Mutating a minibinder against the UPF0201 protein FFONT_1142

The target is the UPF0201 protein FFONT_1142, from Thermoprotei.

Target sequence: MEIPVKPTESEKNLALLVEKIMEPEEIYSEDLGIEKKIVARSKCISSLKKMHYLLRSERILDSARRYLKEGVADKMIVVMLHKQALAAGRISFVSEERESPLGAVKLYIYHDNPHDVIDWLAPPTRKGRPVFERGVPEPDCY

Starting binder sequence: MSEAMREILRRHLSRFSEEEQEELIRSFDVLFRMIRAADEDGSKSDEEIFDEVMRIALPLLAA

Predicted structure:
Amino acid sequence: MEIPVKPTESEKNLALLVEKIMEPEEIYSEDLGIEKKIVARSKCISSLKKMHYLLRSERILDSARRYLKEGVADKMIVVMLHKQALAAGRISFVSEERESPLGAVKLYIYHDNPHDVIDWLAPPTRKGRPVFERGVPEPDCY
Amino acid sequence: MSEAMREILRRHLSRFSEEEQEELIRSFDVLFRMIRAADEDGSKSDEEIFDEVMRIALPLLAA
């Protein structure tokens, strides 16, 4: 998970956004000169249980499934989230970084079977309800 | 957001450049609109939403 840090923003307080989506094993900042970002990492897919819960409580499974599928490249899922929506405790997907003022939150999910991860996070729905629920796909951790 | 709310916000942003203030005002306005849209009941006044925006976004600013 990566959070861009603008010069007008507090790194310390932006780091608190990580725990709204995931449970990090490691969190640090990178200063790349022209940009700075917070990086949060976990080896385990199950670290995303907060995201799993939020997608259901916000009733956005259909939208989330579409964004997640579009974000697949090989064994990686890449999606962008609206930074300030996350600060307000809500998940909002964006297609372009500019749709999120002050930069977009980027979520990178690696798995041997990325579509199984998508089925865990955002299963297909009927009448707004998931057709099925599954557990975290193995392996959970790398 | 109203122009009055934008003026209040600018007072909180005076430590930043004018260009930075414009970017921040745009970001606060987007958050305002998002909270307005999420208020399904329409129970929140514009002032209540602005107060919520300030509560969420001001702490994210650099000192």

Every structure and every change in binding described here comes from computer prediction, and none is measured in the lab.

Variant 1. We begin with E20F, in the binder's second helix, where the glutamate rests against T8 in a target loop. The mutation is predicted to weaken binding, so the starting design remains our template. The calculation cannot place this variant on the target with confidence. Perhaps a rigid aromatic ring fits poorly beside the small, polar threonine.

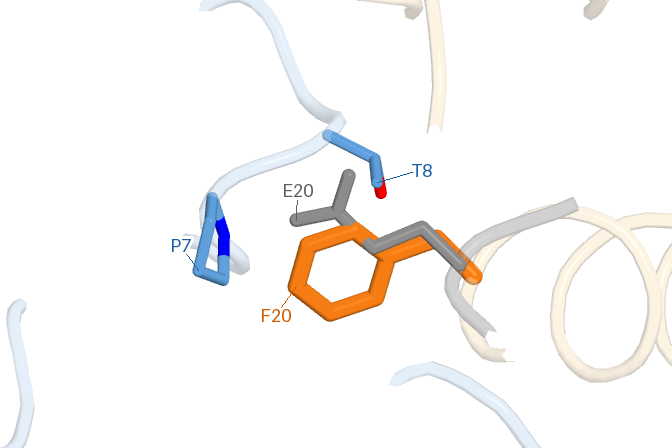
E20F near target P7 and T8, with the old side chain in gray, the new one in orange and target residues in blue. Only one of the repeated predictions is pictured each time, with dashes for its possible hydrogen bonds; the text counts only contacts that most of the models share.

Variant 2. Next is L60I, in the third helix. The leucine packs against target N13 and L14, and its backbone hydrogen-bonds to the backbone of target S10. The calculation strongly disfavors the swap, and we drop it. No reliable complex emerges. Isoleucine is the same size as leucine but branches closer to the backbone, so this spot probably depends on shape as well as hydrophobicity.

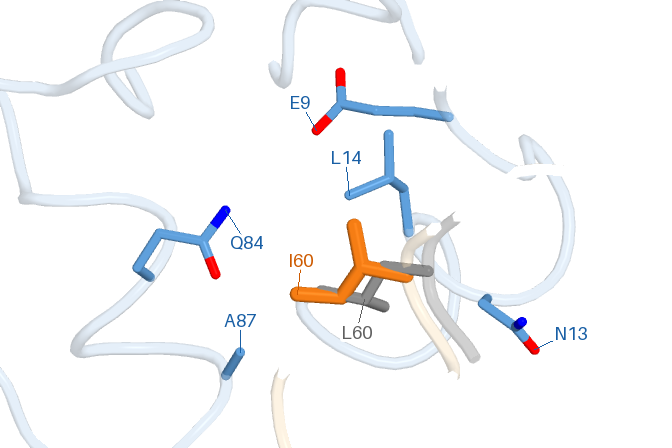
L60I with target E9, N13, L14, Q84 and A87.

Variant 3. Staying on that helix, we pair I56V with P59F. I56 lies against target A87 and A88, while P59 makes a backbone hydrogen bond to target N13. Together they are predicted to impair binding, and neither is kept. The binding mode becomes uncertain. Valine may cover the alanines less well, or phenylalanine may disturb the end of the helix, but we cannot separate the two.

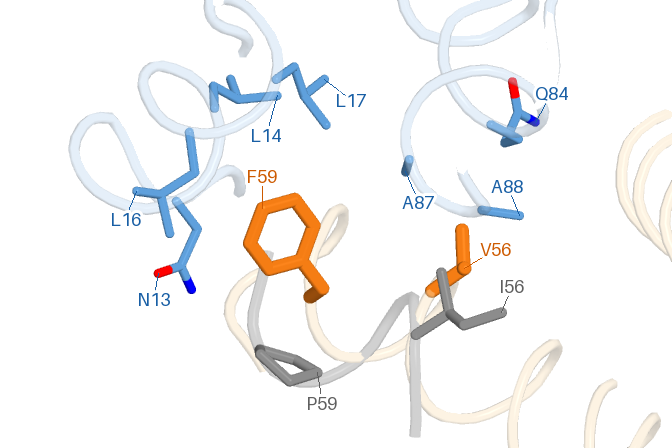
I56V and P59F with target N13, L14, L17, Q84, A87 and A88.

Variant 4. M34P replaces a second-helix methionine that packs against target H82 and A85. This variant is disfavored by the calculation, and the template stands. Again there is no trustworthy arrangement to inspect. Proline lacks the backbone NH that a helix uses for hydrogen bonding, so it likely distorts this part of the binding surface.

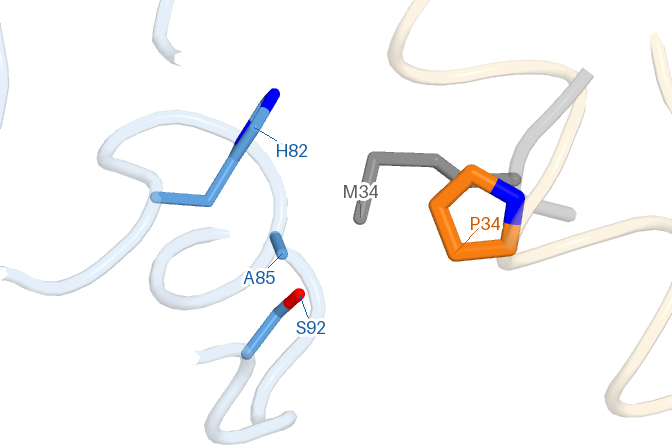
M34P beside target H82, A85 and S92.

Variant 5. One turn earlier, V30S changes a valine that touches P101 in a target loop. It is predicted to strengthen binding, and it becomes the new template. The serine still touches P101 and adds a hydrogen bond to target H82. The likely benefit is that a small hydroxyl group gives the histidine a partner, which valine cannot do.

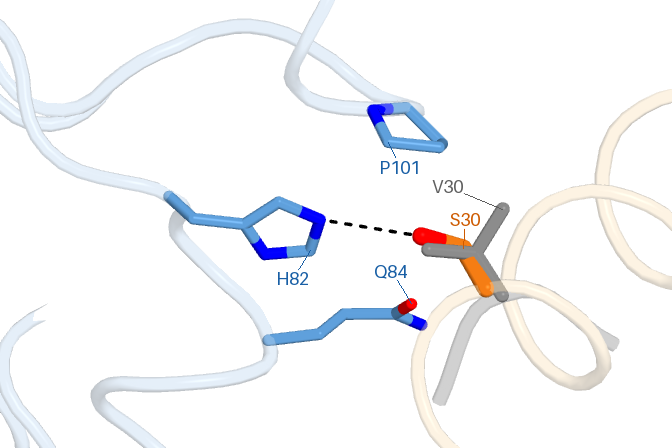
V30S with target H82, Q84 and P101.

Variant 6. Now consider F16N, in the loop before the second helix, where the phenylalanine leans on target T8. Binding is predicted to weaken, so we keep F16. Asparagine only grazes T8, suggesting that a short polar side chain cannot replace the ring's broad packing surface.

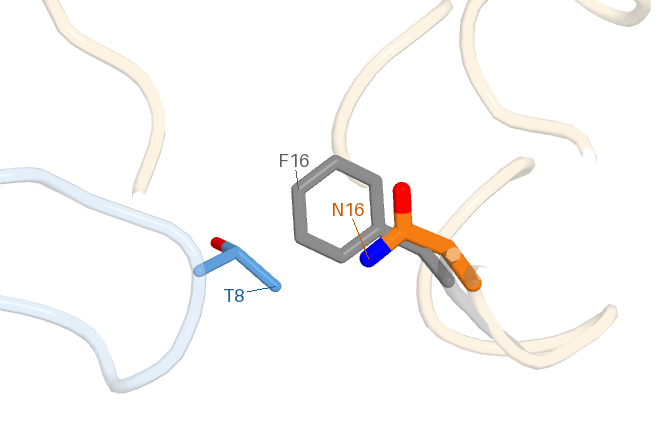
F16N next to target T8.

Variant 7. With M34I, we return to the methionine against target H82 and A85. The mutation is predicted to improve binding greatly, and it joins V30S in the template. Isoleucine keeps both partners, while binder R26 now packs against target P101 and binder L31 against A85. A compact, less flexible hydrophobic side chain may seat the whole helix more snugly, without the backbone disruption expected from proline.

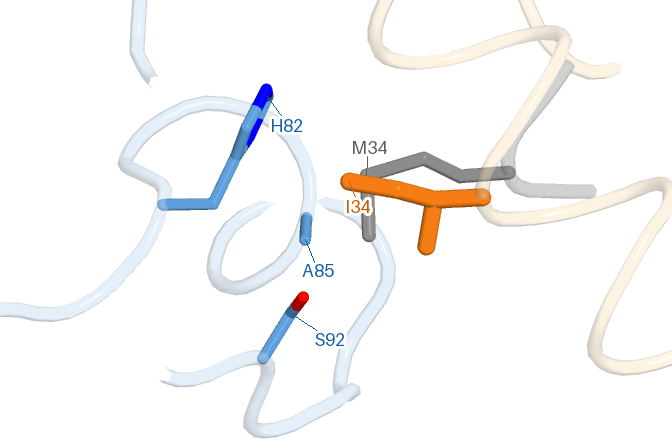
M34I beside target H82, A85 and S92.

Variant 8. S14P changes a binder loop residue that has no lasting contact with the target. Predicted binding is essentially unchanged, and the mutation is not carried forward. The proline makes no stable contact either, and this loop position away from the interface seems able to accommodate it.

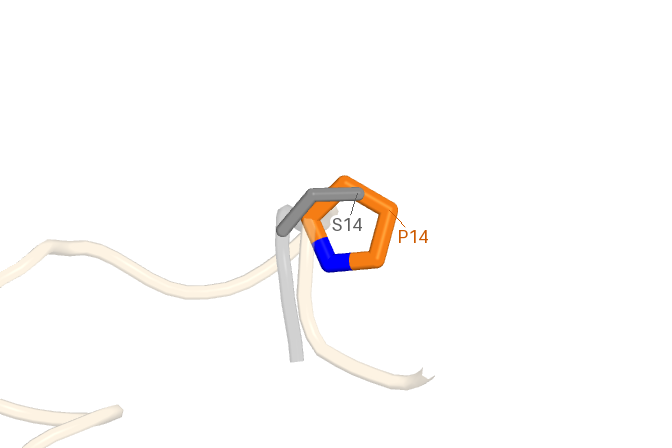
S14P, with no target residue close enough to draw.

Variant 9. F16K puts lysine in place of the ring that packs against target T8. The calculation disfavors it, leaving the template as it is. Lysine does not hold any steady contact with the target. Taken with asparagine, this suggests that the position benefits from a nonpolar surface, and that length alone is no substitute.

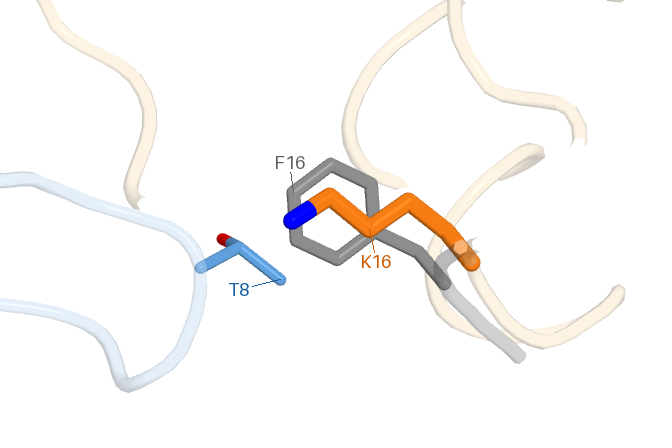
F16K next to target T8.

Variant 10. Here we combine L24A and R26K in the second helix. L24 contacts both T8 and L102 on the target, and R26 packs against P101. The pair is predicted to weaken binding sharply and is set aside. Lysine retains the P101 contact, but alanine loses T8 and scarcely reaches L102. Binder S27 gains packing with target Q84, while L31 loses A85. The missing leucine bulk is a plausible cause, though this pair alone cannot establish that.

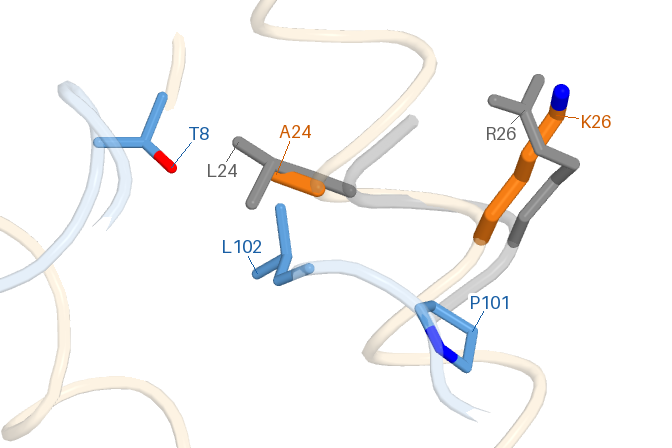
L24A and R26K with target T8, P101 and L102.

Variant 11. L24A on its own shortens the same leucine between target T8 and L102. It too is predicted to impair binding severely, so L24 stays. Alanine only brushes those two residues, and binder L31 again loses target A85. This mutation is therefore enough for a large predicted loss without R26K, probably because a methyl group cannot bridge the two target loops.

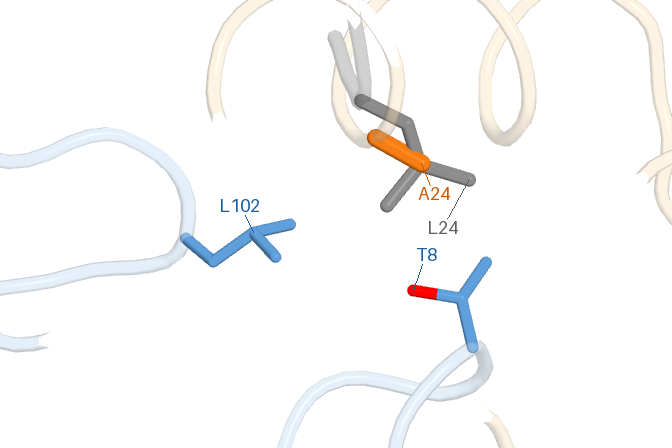
L24A with target T8 and L102.

Variant 12. Near the binder's C-terminus, we try L60V with A62P. L60 packs against target N13 and L14, and A62 against T8 and E9; they also make backbone-to-backbone hydrogen bonds with S10 and T8, respectively. The combination is strongly disfavored by the calculation, and we discard it. No dependable complex is found. Valine branches near the backbone, as isoleucine does, and proline restricts the chain and removes an NH. Either could upset the pairing with the target's loop.

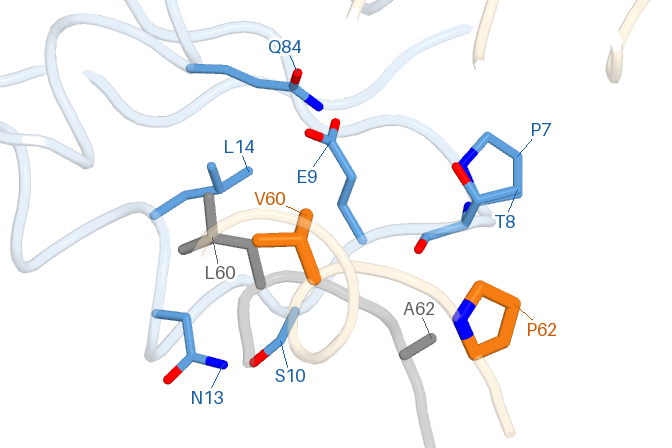
L60V and A62P with target P7, T8, E9, S10, N13, L14 and Q84.

Variant 13. E40P alters the loop after the second helix, where the glutamate forms a salt bridge with target R59. The calculation is about indifferent to this change, and the template keeps E40. Proline loses the salt bridge and finds no regular partner, so that charge pair appears to contribute little.

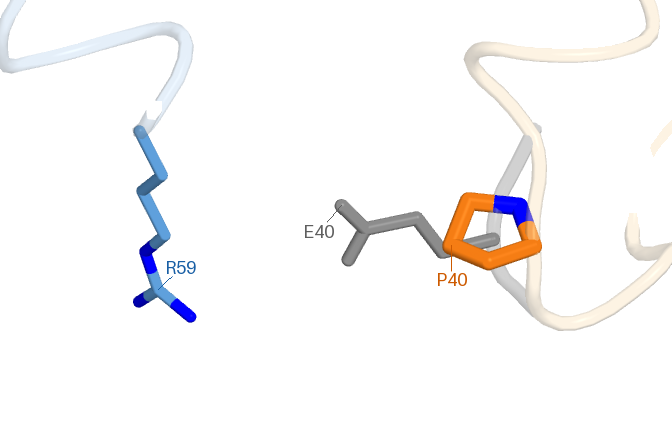
E40P near target R59.

Variant 14. S30D changes the serine that hydrogen-bonds to target H82 and touches P101. The prediction is for weaker binding, and we retain the serine. Aspartate preserves both interactions, but binder R26 loses target P101 and L31 loses A85. The hydrogen bond alone is apparently not enough. The added negative charge, near target E99, may shift the helix.

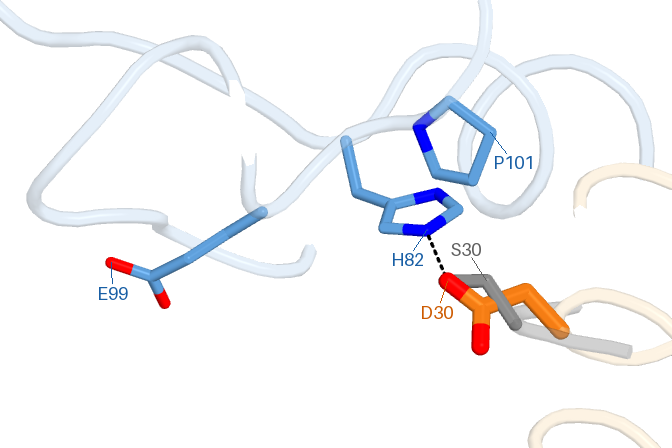
S30D with target H82, E99 and P101.

Variant 15. One turn away, S27Y replaces a serine that hydrogen-bonds to target Q84 and nestles against P101 and L102. The calculation disfavors this by a wide margin, so S27 remains. The variant has no convincing placement on the target. Tyrosine is most likely too large for a spot where the helix comes so close.

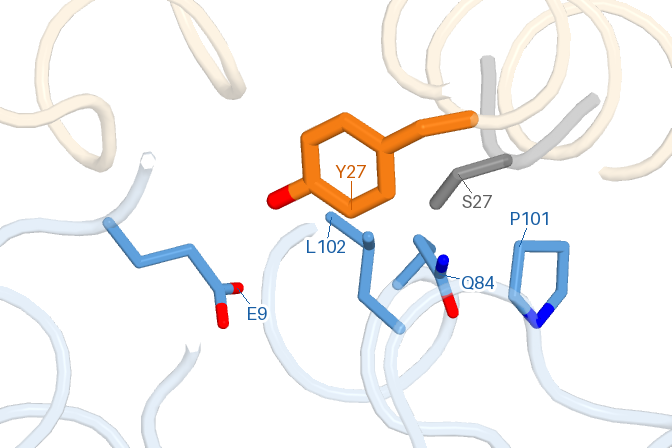
S27Y with target E9, Q84, P101 and L102.

Variant 16. E23Q removes the charge from a second-helix residue that packs against target L102. Predicted binding stays about level, and we do not adopt it. Glutamine keeps that packing and adds a hydrogen bond to the backbone of target P101, while binder R26 loses its contact with P101. The gain and loss may offset each other.

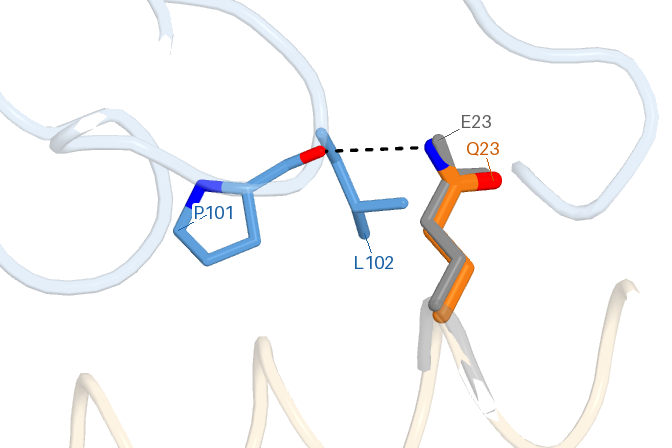
E23Q with target P101 and L102.

Variant 17. Now we pair E40L with A57L. E40 is the loop residue salt-bridged to target R59, and A57, in the third helix, only skims target Q84. The pair is favored by the calculation, and both mutations enter the template. L40 has no persistent target contact, whereas L57 packs against Q84. Binder S27 trades its hydrogen bond to Q84 for packing, and L31 gains target A88; binder R26 loses target P101, and binder A38 loses target R90. Filling space beside Q84 is a plausible explanation, but neither mutation is tested alone.

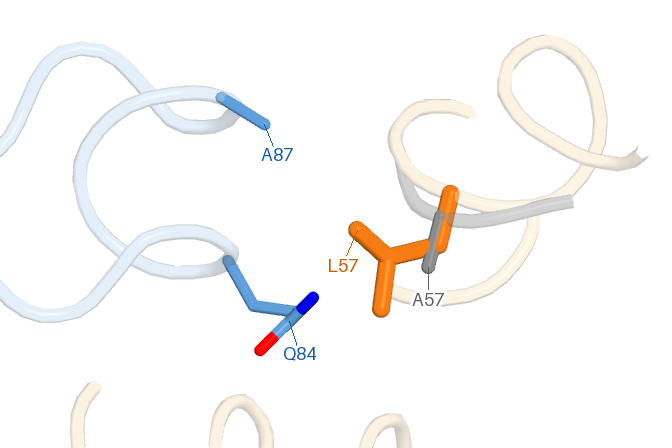
A57L beside target Q84 and A87.

The best design overall carries V30S, M34I, E40L and A57L. It is predicted to bind much more strongly than the starting design, and its interface is modelled with confidence.

Final binder sequence: MSEAMREILRRHLSRFSEEEQEELIRSFDSLFRIIRAADLDGSKSDEEIFDEVMRILLPLLAA

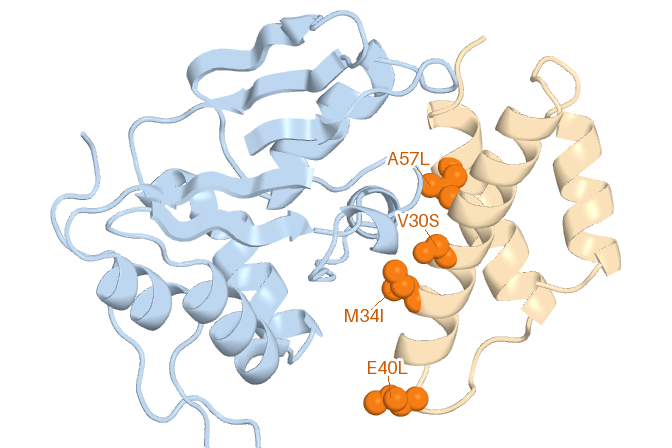
The final complex, with the target in pale blue, the binder in pale orange and side chains that differ from the start as orange spheres.

So what does this target want from a binder? Along the second helix, the predictions favor leucine at 24 to span target T8 and L102, a small residue at 27 beside Q84 and P101, a neutral serine at 30 to hydrogen-bond with H82, and a compact hydrophobic isoleucine at 34 against H82 and A85. They also favor keeping binder F16 and E20 against target T8.

On the third helix and tail, they favor leucine at 60 against target N13 and L14, with the backbone at 60 and 62 able to pair with the target's loop. Keeping I56 against target A87 and A88, retaining P59 and placing leucine at 57 against Q84 also look favorable, although that evidence comes only from paired mutations.

The calculations argue against polar replacements at 16, aromatic bulk at 20 or 27, trimming L24, negative charge at 30, proline at 34 and branching close to the backbone at 60. Binder positions 14, 23 and 40 appear more forgiving. Overall, the predictions favor side chains whose size and shape let the binder sit close to the target, and an extra hydrogen bond or salt bridge is no guarantee of a gain.